# Substitutions in a minibinder against a DUF1840 protein

The target is a DUF1840 domain-containing protein from Pseudomonadota. Its binding site combines an exposed strand near the N-terminus with a neighbouring helical surface.

Target sequence: MAIITFKSPAAGDVIMFGKVARVLLEVIGKDPDDARGIVTVAQLPDAIAALRRAASEDKARAEAPPGDADEDDDAPRGMEGPVALWQRAAPLIELMQYALAEEQPVIWE

Starting binder, 89 residues: SEEEEALRLFEEKLREIQREYPEFGDEDNITFFSIKTSSGRRIPVAIVPADNRAYVFYFEGGRLKIRRAEDAEEAVRKARRIAEELDLQ

Predicted complex (target, then binder):
């Protein structure tokens, strides 16, 4: 099982399973197959905004009332899997905010 | 290597949490991170979101401890406060 560690001089490391990390990397516009990489200081504001947008959309989907457009009855709401991306992004968002405040990049490896 | 050492530590902590609290058993839900305290120490913690709540896991005196939070954002803030308190010991 692979892990990915996000690091910045400004903050402590964030360590997560590669499956979760890959989703977050795609959200911020990075290649999830890169074993290591960097989010530059210039990229951090957009990355934070993208994570927040994805988390907000994911939370809204998880809490949505009964669907109004699709009559598909194969997706009962209370039977879906574990809590989604929006809760897992919080530690990474904090790391990036600290990095941005200190004008330091974030790397993963 | 550093990557092998990080993976090994991560797996040990995951197994400890799952052994004691199998109800949180989906490892994809667990986020391990370290908090860099004001003194520069790095304090390991984990956050487990569950049922619109989040739980902070940390070690004190070699024992796993748990604190509940309303959500993952509050859990991150609590973890920082806990880490700073542990640093003062």
């Amino acid at each position: 099982m692979a892990i990915i560690t996000f690091k910045s001089p400004a903050a402590g490391d964030v360590i997560m399973f590669g499956k979760v990390a890959r989703v977050l990397l795609e959200v911020i516009g990075k290649d999830p197959d890169d074993a290591r990489g960097i989010v530059t200081v210039a990229q951090l504001p957009d990355a934070i905004a993208a994570l927040r947008r994805a988390a907000s959309e994911d939370k809204a989907r998880a809490e949505a009332p009964p669907g109004d457009a699709d009559e598909d009855d194969d997706a009962p709401r209370g039977m879906e899997g574990p809590v989604a991306l929006w809760q897992r992004a919080a530690p990474l968002i904090e790391l990036m905010q600290y990095a941005l405040a200190e004008e330091q990049p974030v790397i993963w490896e | 290597s550093e990557e092998e050492e990080a993976l090994r530590l991560f797996e040990e902590k995951l197994r400890e949490i799952q052994r004691e609290y199998p109800e949180f058993g989906d490892e994809d839900n667990i986020t391990f991170f370290s908090i860099k305290t004001s003194s520069g120490r790095r304090i390991p913690v984990a956050i487990v979101p569950a049922d619109n709540r989040a739980y902070v896991f940390y070690f004190e005196g070699g024992r796993l401890k748990i604190r509940r939070a309303e959500d993952a954002e509050e859990a991150v803030r609590k973890a920082r406060r806990i880490a700073e308190e542990l640093d003062l010991q």

All structures and effects described here are computed, and none has been measured in an experiment.

In the starting model, the binder's first strand pairs with the target's, with Phe32 and Ser34 making backbone hydrogen bonds to target Ile15 and Asp13. The binder's first helix covers target Ile3, Ile15 and Phe17, while its second lies along Gln87, Ala90, Pro91, Glu94 and Tyr98. Each mutant is compared with its parent, the best design up to that point.

## K36W

Binder Lys36, on the first strand, hydrogen-bonds to the backbone of target Pro9 and rests against Ala11. Modeling suggests that with K36W the binder keeps about the same affinity, and the parent stays. Tryptophan gives up the hydrogen bond but lies across target Ala11 and Gly12, so packing may make up for the lost polar contact.

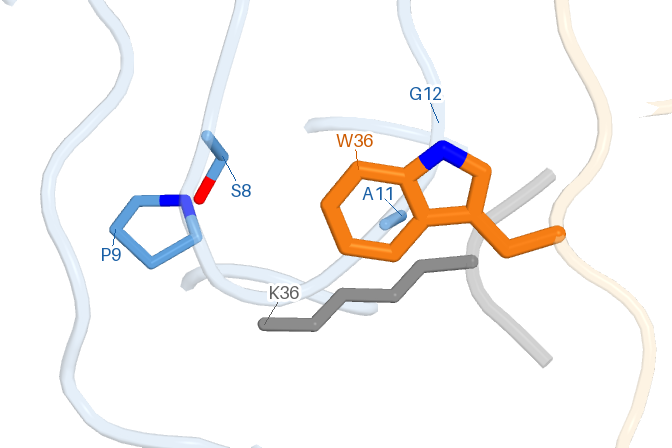
K36W, with the old side chain in gray, the new one in orange, and target Ser8, Pro9, Ala11 and Gly12 in blue. Each close-up shows one of several predicted models, with close polar atoms joined by dashes; the description keeps to bonds found in a majority of the models.

## F10L

Phe10, on the binder's first helix, sits against target Ile3, Ile15 and Phe17. With F10L applied, predicted binding is reduced, so Phe10 is kept. The mutant cannot be placed reliably on the target, which leaves its contacts unknown. Leucine is plausibly too small to cover this hydrophobic patch as the ring does.

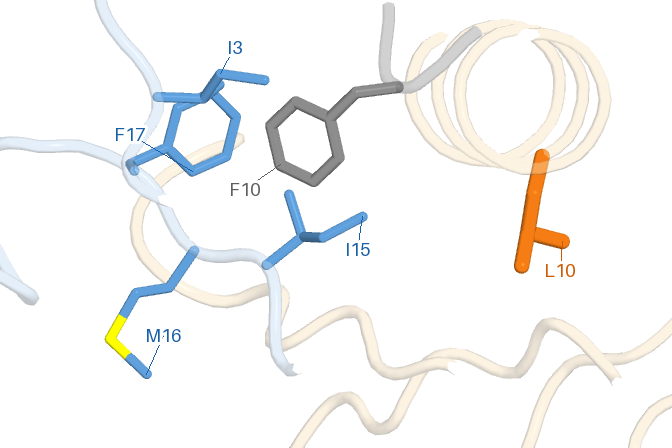
F10L laid onto the parent's pose, beside target Ile3, Ile15, Met16 and Phe17.

## E11F

The next binder residue, Glu11, makes no consistent contact with the target. As a result of E11F, computed affinity rises greatly, and this mutant becomes the parent. The new ring meets target Phe17. Binder Asp28 also settles against Phe17 and forms a salt bridge with target Arg88, while binder Leu7 and Glu27 leave Ile3 and Phe17, respectively. The likely gain comes from replacing a charge beside a hydrophobic patch with a ring that helps bury it.

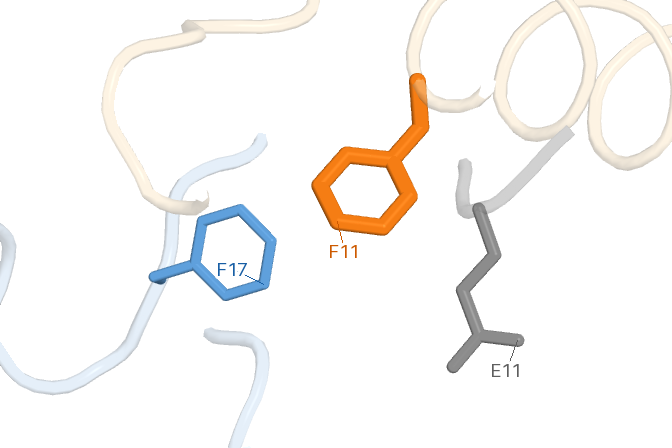
E11F beside target Phe17, with the old binder laid onto the new pose.

## D71V

Asp71, in the loop before the binder's second helix, lies against target Trp86. Modeling suggests that D71V costs a great deal of affinity, and it is dropped. Valine only grazes Trp86, and the bridge from binder Asp28 to target Arg88 disappears. A branched, nonpolar side chain may be a poor fit at the start of a helix, where aspartate often caps the backbone.

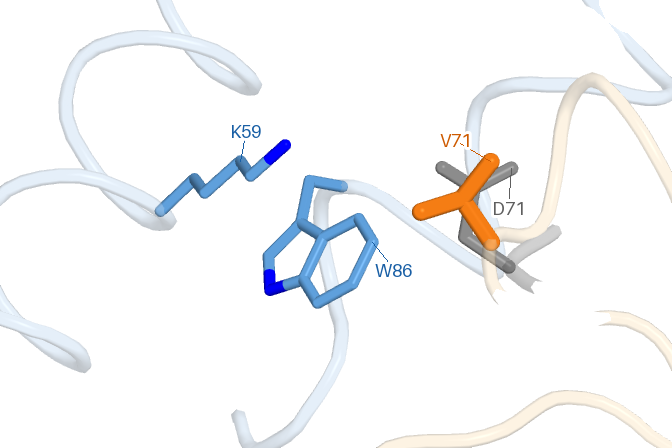
D71V with target Lys59 and Trp86.

## D51G

Asp51 sits in the loop after the binder's second strand and has no stable partner on the target. With D51G applied, binding is expected to improve, making this the new parent. Gly51 and binder Ala72 both gain backbone hydrogen bonds with target Gln87. Glycine probably lets the loop adopt a shape, or approach to a distance, that a side chain hinders.

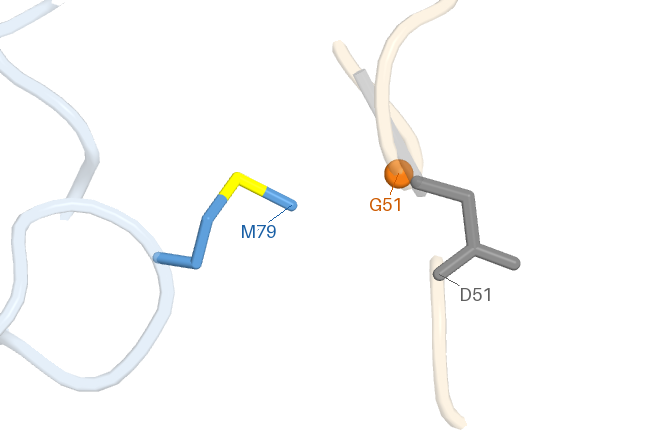
D51G with target Met79.

## G51Y

Here tyrosine replaces the binder glycine whose backbone bonds to target Gln87. As a result of G51Y, predicted affinity falls steeply, and glycine stays. Tyrosine loses that bond and finds no lasting contact of its own. Taken with the aspartate result, this suggests that the loop needs backbone freedom more than added surface.

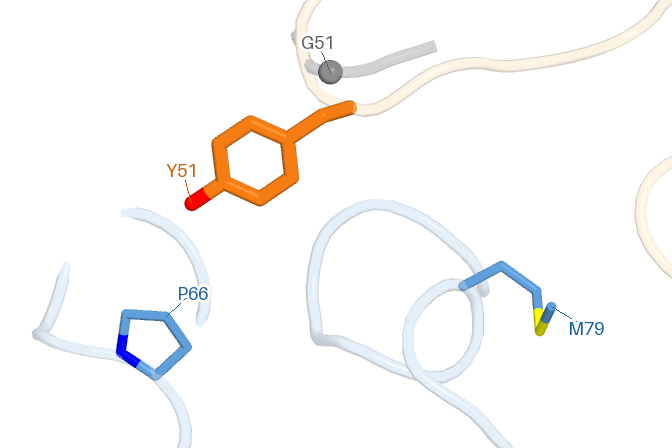
G51Y with target Pro66 and Met79.

## P49I

Pro49, on the binder's second strand, also contacts target Gln87. Modeling suggests that with P49I the binder loses much of its affinity, so the parent stands. Isoleucine reaches both Gln87 and Arg88, but the backbone bond between binder Lys36 and target Ala11 is lost. The bulkier residue may shift the sheet, or proline's rigidity may help shape the following loop.

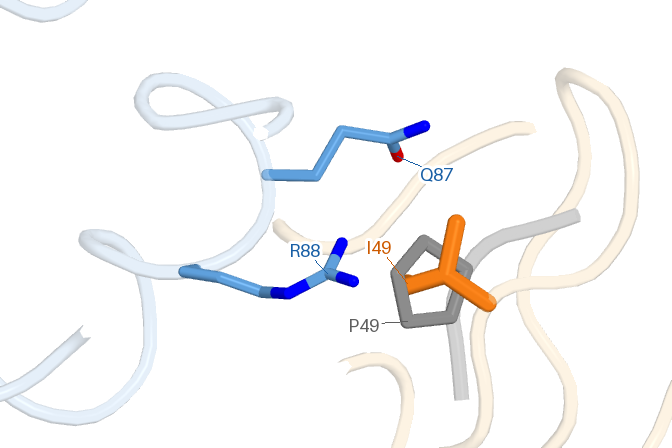
P49I with target Gln87 and Arg88.

## D28W

Asp28, in the loop before the binder's first strand, touches target Phe17 and pairs with Arg88. With D28W applied, modelled binding is weaker, and the substitution is set aside. Tryptophan lies against target Phe17 and Lys19, and binder Asn29 picks up a hydrogen bond to Arg88. These contacts apparently do not repay the loss of the salt bridge.

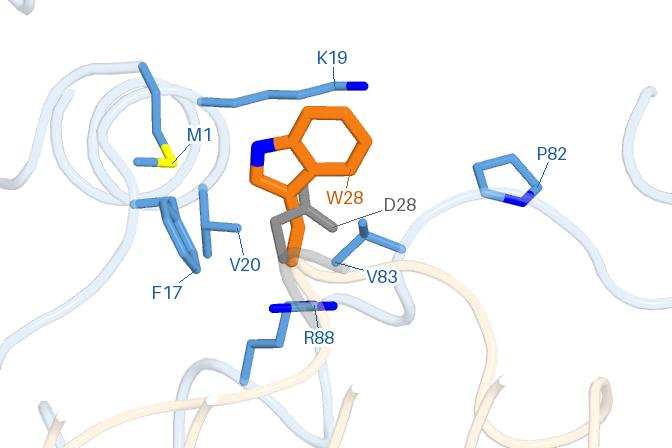
D28W among target residues including Phe17, Lys19, Val20 and Arg88.

## K36I

In the current parent, binder Lys36 bonds to the target's Pro9 backbone and both touches Ala11 and pairs with its backbone. As a result of K36I, computed affinity drops sharply, so lysine remains. Isoleucine contacts Ala11 and Gly12 without those hydrogen bonds, and binder Arg42 loses its salt bridge to target Asp13. Tryptophan is tolerated here, albeit in an earlier parent, so the trouble may be isoleucine's branching near the backbone more than the missing amine.

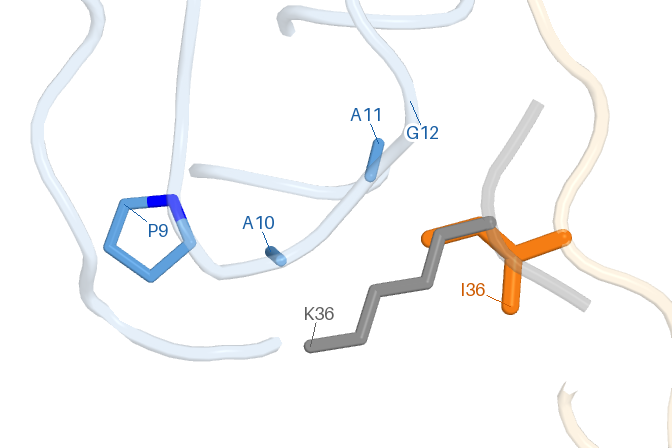
K36I with target Pro9, Ala10, Ala11 and Gly12.

## N29Q

Binder loop residue Asn29 only brushes target Val83 and Arg88. Modeling suggests a large loss of affinity upon N29Q, which is not carried forward. Glutamine gains packing and a backbone hydrogen bond with Arg88, but binder Glu27 leaves target Met1 and binder Lys36 loses its backbone bond to Ala11. The longer side chain may improve its own contact at the expense of the wider fit.

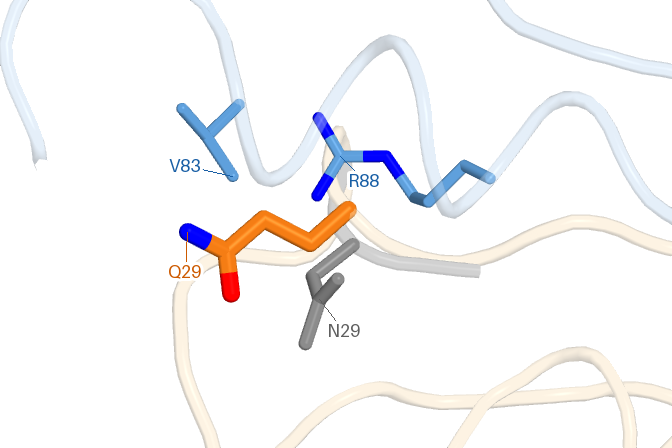
N29Q with target Val83 and Arg88.

## D71L

This mutant puts leucine in place of binder Asp71, against target Trp86. With D71L applied, predicted binding is greatly reduced, and Asp71 is retained. Leucine reaches both Trp86 and Gln87, yet binder Gly51 loses its bond to Gln87. As with valine, a hydrophobic side chain seems unsuited to this position, despite the aromatic neighbour.

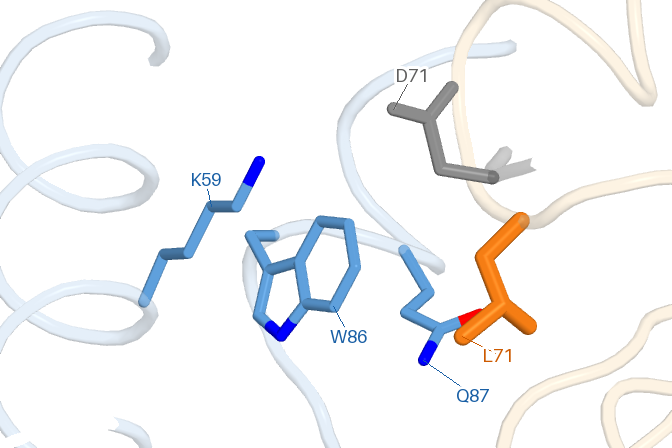
D71L with target Lys59, Trp86 and Gln87.

## F33I

Phe33, in the binder's pairing strand, contacts target Asp13, Val14 and Glu94 in this parent. As a result of F33I, the binder is predicted to gain affinity, and the mutant takes over as parent. Isoleucine rests on target Pro91 instead, although binder Lys36 loses its backbone bond to Ala11. A β-branched residue favors strand geometry and may fit more neatly between the target's strand and helix. The result also suggests that losing the Ala11 bond cannot alone explain the earlier declines.

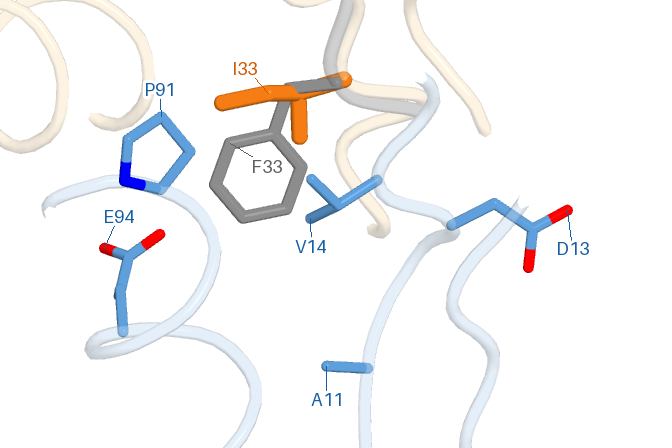
F33I with target Ala11, Asp13, Val14, Pro91 and Glu94.

## E27W

Binder loop residue Glu27 lies against target Met1. Modeling suggests that affinity falls a long way with E27W, so the parent is unchanged. Tryptophan leaves Met1 and only skims target Phe17, while neighbouring Asp28 loses its hold on target Phe17, Val20 and Arg88. The large ring probably displaces the loop.

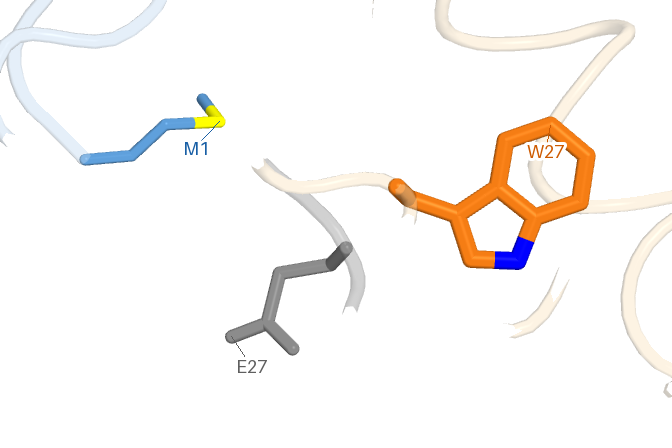
E27W with target Met1.

## D71N

Asparagine removes the charge of binder Asp71, next to target Trp86, while keeping its shape. With D71N applied, binding is expected to be about the same, and the parent keeps its aspartate. The Trp86 contact persists. Set against valine and leucine, this implies that a small polar group matters here and the charge is dispensable, as would suit a helix cap.

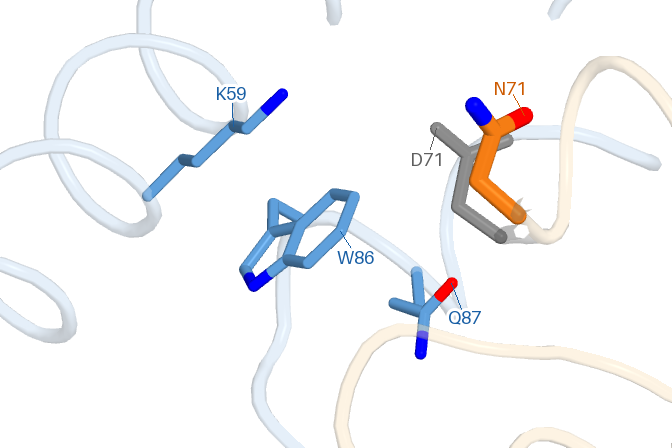
D71N with target Lys59, Trp86 and Gln87.

## E27D

Aspartate keeps the charge of binder Glu27 but shortens the side chain that touches target Met1. As a result of E27D, computed affinity declines, and glutamate stays. Asp27 makes only glancing contact with target Arg88, and binder Asp28 loses both its salt bridge to Arg88 and its contact with Val20. Charge alone appears insufficient to seat the loop.

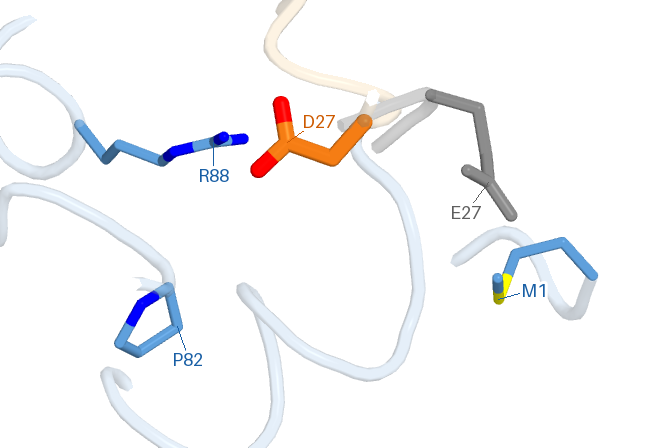
E27D with target Met1, Pro82 and Arg88.

## I30M

Ile30, just before the binder's first strand, presses against target Phe17. Modeling suggests that I30M greatly weakens binding, so it is discarded. Methionine scarcely meets Phe17, binder Asp28 parts from target Val20 and Arg88, and binder Ile33 leaves Pro91. Isoleucine's compact shape may brace this region in a way that flexible methionine cannot.

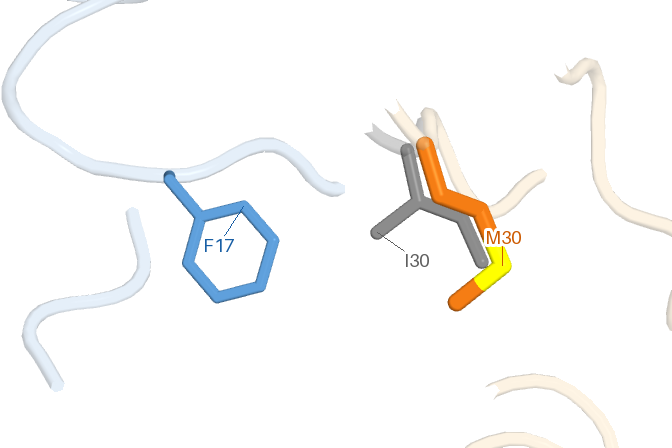
I30M with target Phe17.

## E27L

Leucine puts a nonpolar side chain where binder Glu27 meets target Met1. With E27L applied, predicted binding is reduced, and the parent holds. Leucine loses Met1 and lightly brushes target Phe17, and binder Asp28 again lets go of Val20 and Arg88. Every replacement tried at position 27 breaks that neighbouring salt bridge, which suggests that glutamate's length and polarity together position the loop.

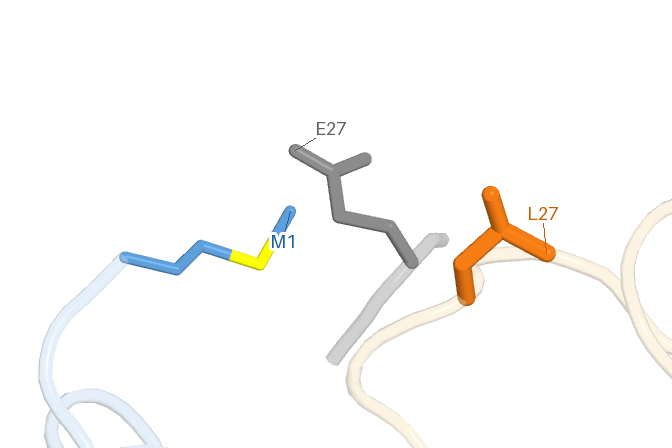
E27L with target Met1.

## L7H

Leu7, on the binder's first helix, has only marginal contact with target Ile15 in this parent. As a result of L7H, modelled affinity is essentially neither gained nor lost, and leucine is kept. Histidine touches Ile15 just as lightly, and binder Thr31 loses contact with target Met16 at no evident cost. Position 7 seems to lie at the edge of the interface.

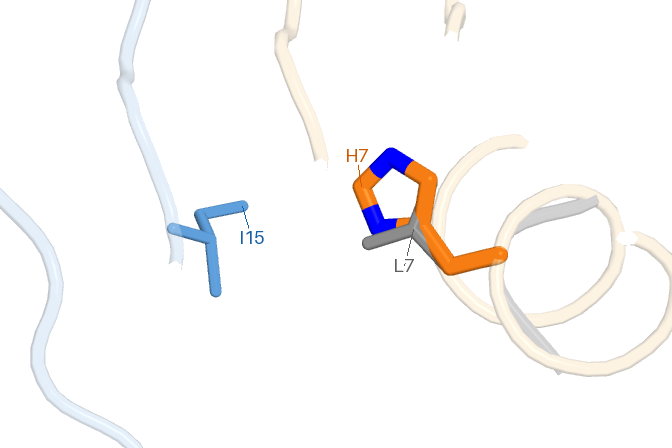
L7H with target Ile15.

## The design with E11F/F33I/D51G

The best design carries E11F/F33I/D51G. It is predicted to bind far better than the start, and its interface is modelled with confidence.

Final sequence: SEEEEALRLFFEKLREIQREYPEFGDEDNITFISIKTSSGRRIPVAIVPAGNRAYVFYFEGGRLKIRRAEDAEEAVRKARRIAEELDLQ

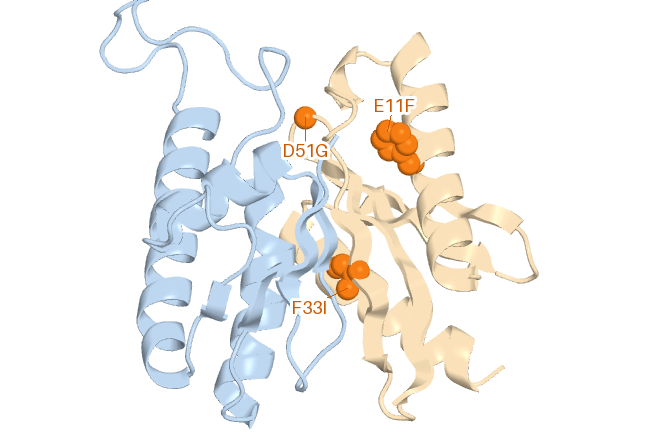
The whole complex, with the target in pale blue, the binder in pale orange and the side chains changed by E11F/F33I/D51G as orange spheres.

## What this target wants from a binder

The predictions favor a strand that pairs with target Asp13 and Ile15 through binder positions 34 and 32, with well-fitted hydrophobic packing on either side. Around target Phe17, they favor aromatic rings at binder positions 10 and 11 and isoleucine at 30. Against the target helix, they prefer isoleucine to phenylalanine at 33. Binder Val76 covers target Ala90 and Pro91, and binder Arg80 engages Glu94 and Tyr98, though neither position is varied here.

In the binder's loops, the models favor Glu27 and Asn29 flanking an Asp28 that pairs with target Arg88. They also favor Pro49 and Gly51 beside target Gln87, and aspartate or asparagine at 71 beside Trp86.

They argue against bulky replacements in these loops, aliphatic residues at 71, and isoleucine at 36 or 49. Several of these substitutions add local contacts and still lower predicted affinity, so a new contact has to be weighed against what it disturbs elsewhere.